Scientist: The target is an XRE family transcriptional regulator from Kurthia, possibly just one domain: MNREEIIQIVSEKIKLIRTENSYTQDQMADIVGISKKTLVQIEKQRIACGWNVAVTICALFRDSTILQNVMGGDPLEVIELTAHDCITRPMKTTPNTNVWWKTLEETTAYRLQQNLLSHHYRIVDTEGFRIFTSFDEPLTRDHYAKIQ

The starting design is a 72-residue minibinder: DEEDDDDEEEREFLKQFKRMLEIFEEIMKEAGPDQQKQIREMFKKLKKMYLLAMEEDEEDDEDDEEEEEEEQ

Computed backbone of the complex, before any changes:
């Protein structure tokens, strides 16, 4: 999943995210930092949002059921991986998002998984921590082999 | 011209919904039985939210028109 795909996803779902939160167009425009006219144009699919708007939406609405169900759980993880080769900071996984992850390989200590929606990879430990994630499969598999 | 705008919005919503169905079908091929059940339930919720958002949008358009008239 790349920037262009994320922009398309957010542009298509921005109205759903607004109505999920029961915000008016005036309220949502103020929250996101754009004009009401711009928001209406995006919601009517006349224009796409900018990258900065897409990132703002993913940050401020990270817990949105809409975003989680189209980006594979954590929209900020996906956004971060568009800028960086990998994330190595351990983070506790959220159980309700585990449905979006397919296990490719498993050892007694670790699981190598791929996201069904974003297609990025992660390594999780037995305590439920994601200890490595990347869009780069060779990079992730090399790390998976090293930490055994 | 005005008819084209309303028809285009509905066609765009239907196109987005069709793309969601295609993504759903692809995911179901890769998902295990327990995942398939959970994904199916999540898709039903997403579909319902989509339909509700279409109805809400019509109300917002009316409010916008009233505000513009008052400013003139």
């Amino acid at each position: 999943m790349n920037r262009e795909e994320i922009i398309q996803i957010v542009s298509e779902k921005i109205k759903l995210i607004r109505t999920e939160n029961s915000y008016t167009q005036d309220q949502m425009a103020d929250i996101v930092g754009i004009s009401k006219k711009t928001l209406v144009q995006i919601e009517k699919q006349r224009i796409a949002c900018g990258w900065n708007v897409a990132v703002t939406i993913c940050a401020l609405f990270r817990d949105s059921t809409i975003l989680q169900n189209v980006m594979g759980g954590d929209p900020l993880e996906v956004i971060e991986l568009t800028a960086h080769d990998c994330i190595t900071r351990p983070m506790k996984t959220t159980p309700n998002t585990n449905v979006w992850w397919k296990t490719l390989e498993e050892t007694t200590a670790y699981r190598l998984q791929q996201n069904l929606l974003s297609h990025h990879y992660r390594i999780v430990d037995t305590e439920g921590f994601r200890i490595f994630t990347s869009f780069d499969e060779p990079l992730t598999r090399d790390h998976y082999a090293k930490i055994q | 011209d005005e008819e084209d705008d309303d028809d285009e919005e509905e066609r765009e919503f239907l196109k987005q919904f069709k793309r969601m169905l295609e993504i759903f079908e692809e995911i179901m091929k890769e998902a295990g039985p327990d995942q398939q059940k959970q994904i199916r339930e999540m898709f039903k919720k997403l579909k319902k939210m989509y339909l509700l958002a279409m109805e809400e949008d019509e109300e917002d358009d009316e409010d916008d028109e009233e505000e513009e008239e008052e400013e003139q």

How does it sit?

Colleague: Its first helix forms salt bridges with target E12 and R46 and reaches L116 and L117. Its second runs from target V99 and W100, past I66, to K15, L16 and T19. All structures and outcomes here are computed, and none has been checked by experiment.

Scientist: Binder I39, in helix 2, rests against target V99 and W100. What does I39→L do?

Colleague: It is predicted to be neutral, so I39 stays. Leucine touches the same residues, suggesting that either hydrophobic shape fits.

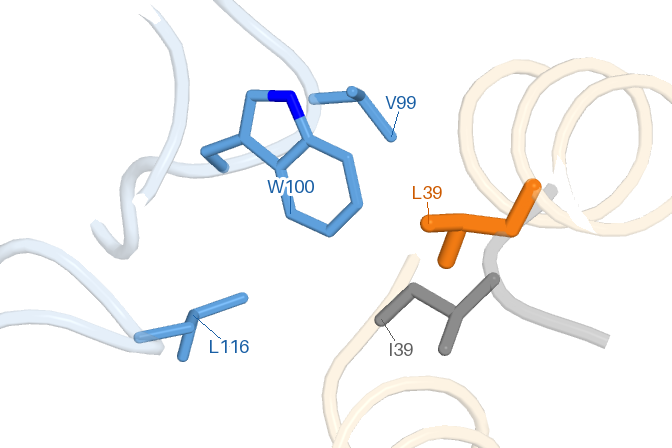
I39→L near target V99, W100 and L116, with the old side chain gray, the new one orange and target residues blue. In every panel, a dashed line is a polar contact in that particular model; some don't hold up in repeat predictions, and the text doesn't count them.

Scientist: Further along, Y50 leans on target L16. And Y50→I?

Colleague: The prediction is about level, and the baseline, our best design so far, stands. Isoleucine still meets L16, so that contact apparently needs no ring.

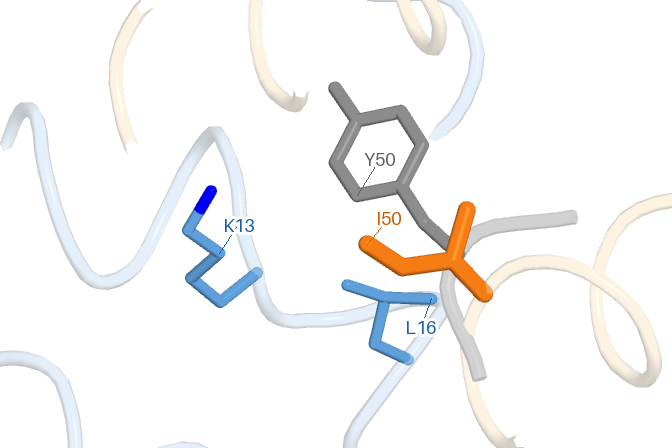
Y50→I beside target K13 and L16.

Scientist: What about D6→V in helix 1 with D60→E in a loop? Neither aspartate has a lasting target contact.

Colleague: The pair is predicted to be neutral and is dropped. The pose shifts, but neither replacement engages the target.

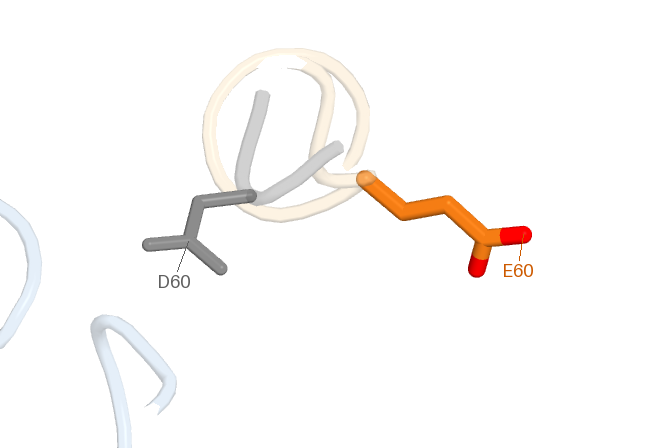
D60→E, with the old binder overlaid on the new pose and no target residue close enough to draw.

Scientist: R19, in helix 1, forms a salt bridge with target E12. How does R19→W fare?

Colleague: It comes out behind in the prediction, so R19 remains. The mutant cannot be docked with confidence; trading the glutamate's positive partner for a bulky ring is a plausible cause.

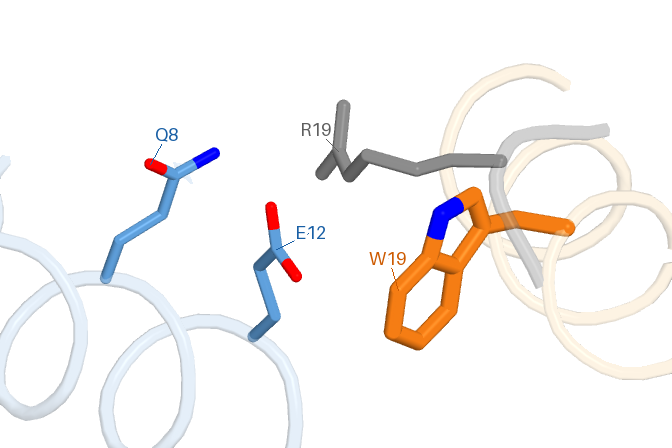
R19→W near target Q8 and E12.

Scientist: A53, in helix 2, touches target K15 and makes a backbone hydrogen bond to it, while E62, in helix 3, has no steady contact. What of A53→V with E62→V?

Colleague: That is a predicted gain, and both enter the baseline. V53 nestles against target K15, L16 and T19, while V62 stays off the interface. Fuller packing at 53 is the likely reason, though the mutations are not separated.

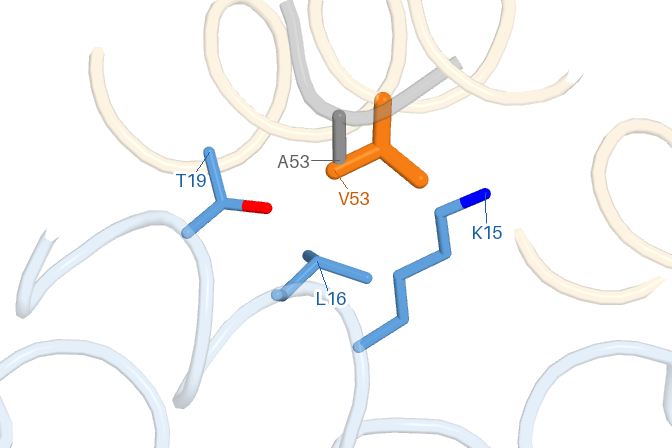
A53→V among target K15, L16 and T19.

Scientist: Mid-helix, L46 lies against target I66. What happens with L46→S?

Colleague: The mutant is expected to be a stronger binder and becomes the baseline. Serine hydrogen-bonds to target N69, and binder F43 now meets N69 and W100. The smaller residue may let the helix settle better.

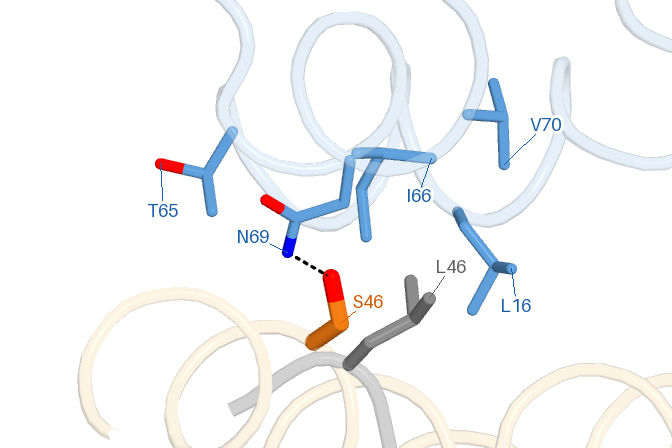
L46→S with target L16, T65, I66, N69 and V70.

Scientist: A turn away, M49 touches target T19, E20 and I66. And M49→V?

Colleague: It is predicted to boost binding and is kept. Valine retains those neighbors and adds target L16, so a compact side chain seems to suit this spot. The S46 hydrogen bond disappears, suggesting it is not essential.

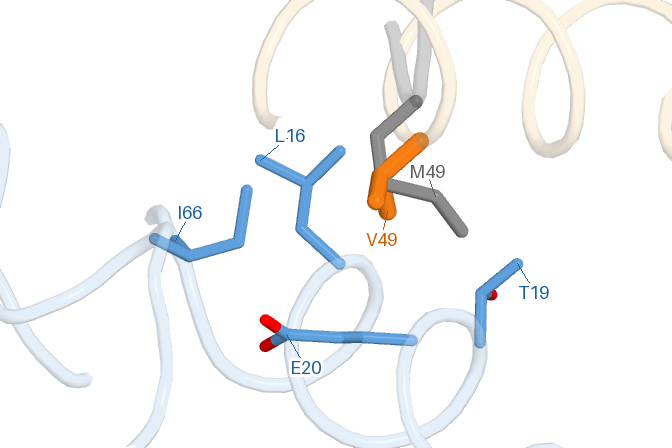
M49→V among target L16, T19, E20 and I66.

Scientist: Near the binder's N-terminus, D5 pairs with target R46. Does D5→E matter?

Colleague: It makes little predicted difference, so D5 stays. Glutamate forms the same salt bridge, which seems to tolerate either length.

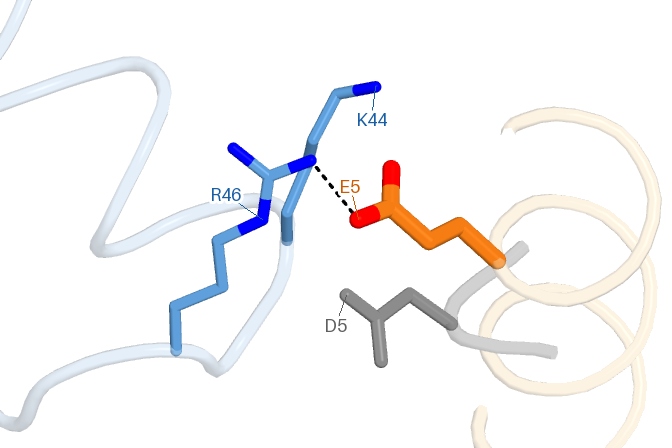
D5→E near target K44 and R46.

Scientist: In helix 2, F43 sits against target N69 and W100, and L52 grazes T19. What about F43→D with L52→Q?

Colleague: They bring a large predicted loss and are discarded. Q52 lies against T19, but D43 has no stable contact. I suspect the replacement of a ring by a charge beside W100, although Q52 could contribute.

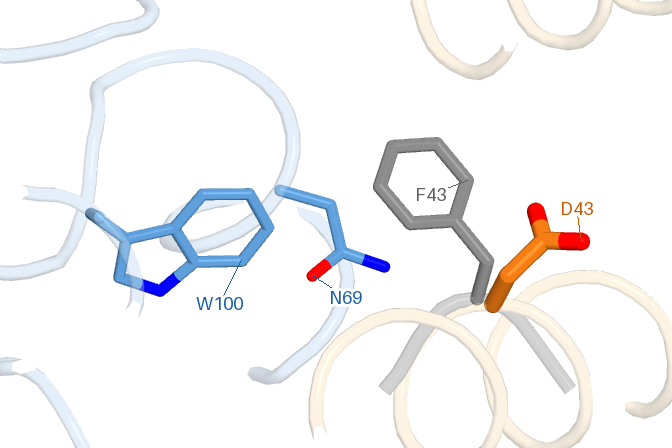
F43→D beside target N69 and W100.

Scientist: Y50 now hydrogen-bonds to target K13 as well as touching L16. How does Y50→R compare?

Colleague: It is predicted to be strongly deleterious, so tyrosine stays. Arginine still reaches L16 but puts a positive charge near K13. Since uncharged isoleucine is tolerated on an earlier baseline, repulsion is the likely problem.

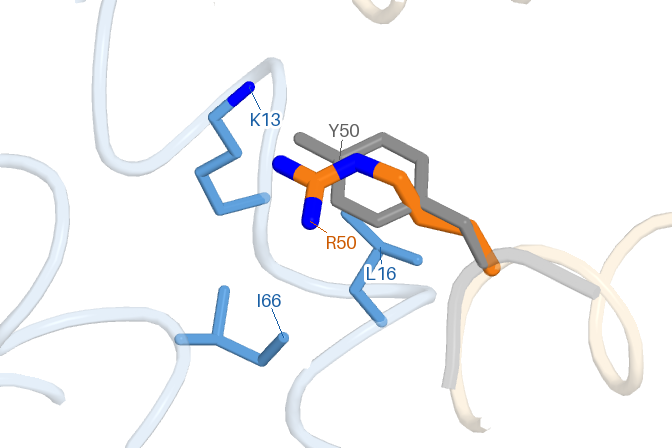
Y50→R near target K13, L16 and I66.

Scientist: I27, in helix 1, touches target L116 and L117, and D57, in helix 2, forms a salt bridge with K15. What do I27→V and D57→L do together?

Colleague: They come out ahead in the prediction and join the baseline. V27 keeps both leucine contacts, while L57 only brushes K15. Binder S46 regains its bond to N69, and Y50 reaches I66. Perhaps the helices seat better, but the contacts do not show which mutation helps.

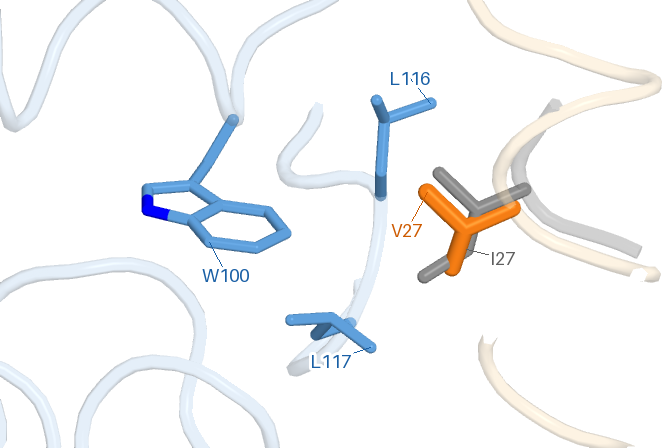
I27→V near target W100, L116 and L117.

Scientist: M42, in helix 2, contacts target T65, Q68 and W100, with a backbone hydrogen bond to N69. And M42→K?

Colleague: The predicted effect is neutral, and M42 is retained. Lysine keeps W100 and the backbone bond, exchanging T65 and Q68 for V99 and hydrogen bonds to N96. The trade apparently evens out.

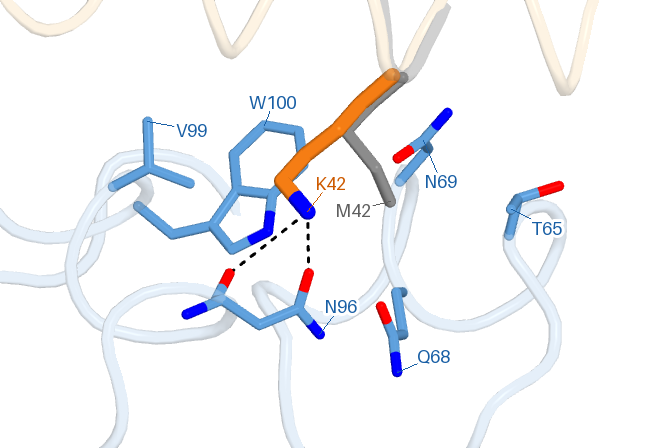
M42→K with target T65, Q68, N69, N96, V99 and W100.

Scientist: One turn earlier, Q38 rests on target V99. What about Q38→V?

Colleague: Predicted binding hardly moves, and neither does the baseline. Valine also touches V99, so extra hydrophobicity seems to add little.

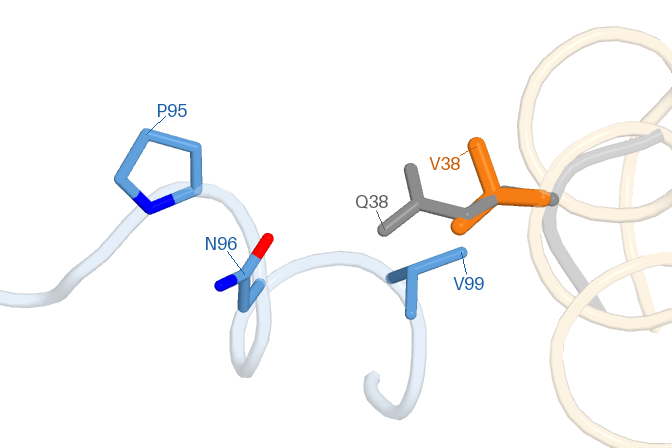
Q38→V near target P95, N96 and V99.

Scientist: Q35, early in helix 2, touches target V99 and hydrogen-bonds to the backbone of V99 and W101. D63, in helix 3, makes no steady contact. How do Q35→L and D63→W fare?

Colleague: The mutant falls far behind in the prediction and is set aside. L35 still touches V99 but cannot make those bonds, and binder I39 and M42 lose contacts too. W63 stays off the target, so a lost glutamine anchor is the likelier cause, though not isolated.

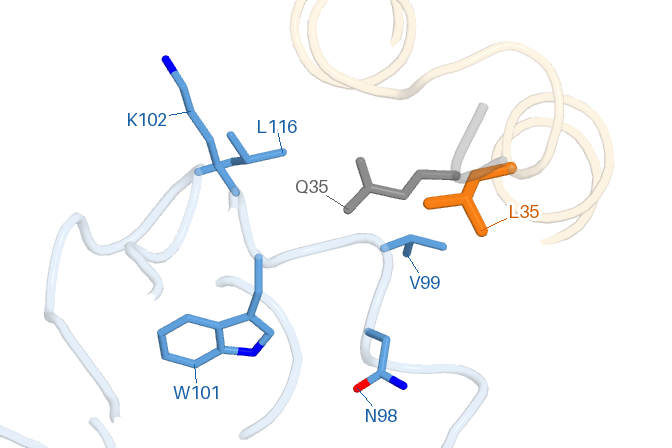
Q35→L with target N98, V99, W101, K102 and L116.

Scientist: V53 contacts target K15, L16 and T19, while V62 has no steady partner. What if we take V53→N with V62→N?

Colleague: That is predicted to diminish binding, so both valines stay. N53 keeps L16 and hydrogen-bonds to T19 but loses K15; N62 remains unengaged. Position 53 may prefer nonpolar packing, although 62 again changes alongside it.

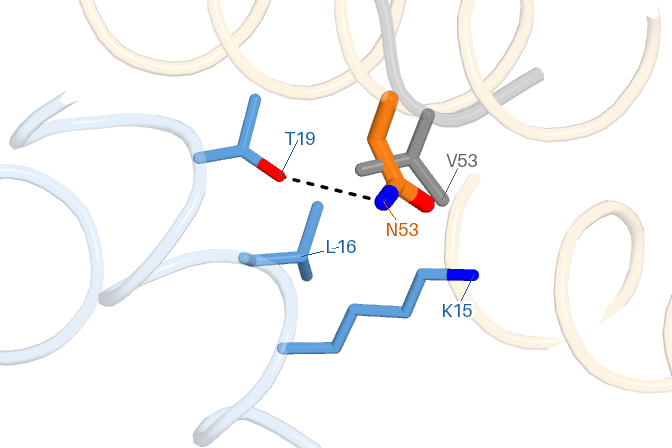
V53→N among target K15, L16 and T19.

Scientist: And Q38→R, at the target V99 contact, with D63→N, away from the interface?

Colleague: They are predicted to be neutral and are not kept. R38 still touches V99 and adds a hydrogen bond to target N96, to no evident benefit. N63 finds no partner.

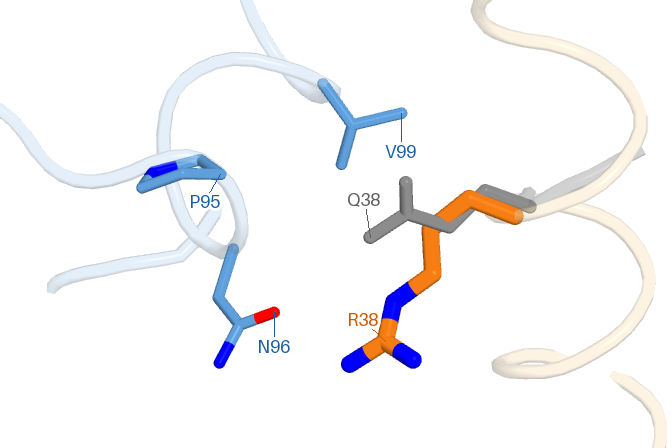
Q38→R near target P95, N96 and V99.

Scientist: Which design is best overall?

Colleague: The one carrying I27→V, L46→S, M49→V, A53→V, D57→L and E62→V. It comes out far ahead of the start in the prediction, with a confidently modelled interface: DEEDDDDEEEREFLKQFKRMLEIFEEVMKEAGPDQQKQIREMFKKSKKVYLLVMEELEEDDVDDEEEEEEEQ

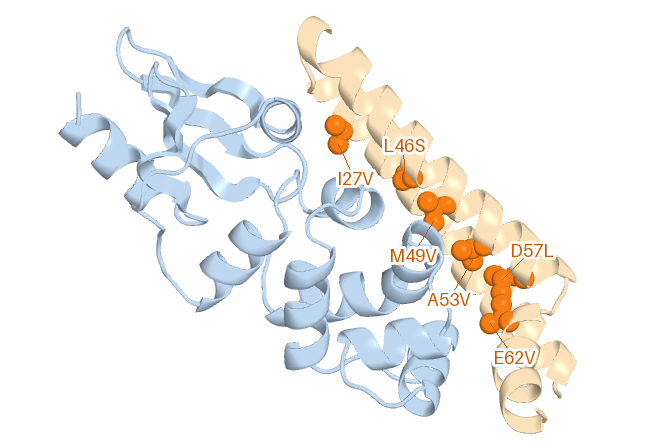
The final complex, with the target pale blue, the binder pale orange and side chains differing from the start as orange spheres.

Scientist: So what does this target want from a binder?

Colleague: The predictions favor compact side chains along helix 2: serine at 46 near target N69, and valine at 49 and probably 53 against L16 and T19. Around target V99 and W100, they favor isoleucine or leucine at 39 and, judging from paired mutations, phenylalanine at 43 and a hydrogen-bonding glutamine at 35. In helix 1, the preferred design has arginine at 19 for target E12, an acid at 5 for R46, and valine at 27 against L116 and L117.

Binder positions 38 and 42 look more permissive, while 50 suits an uncharged residue that covers target L16. The predictions argue against positive charge at 50 and tryptophan at 19, and more tentatively against aspartate at 43, leucine at 35 and asparagine at 53.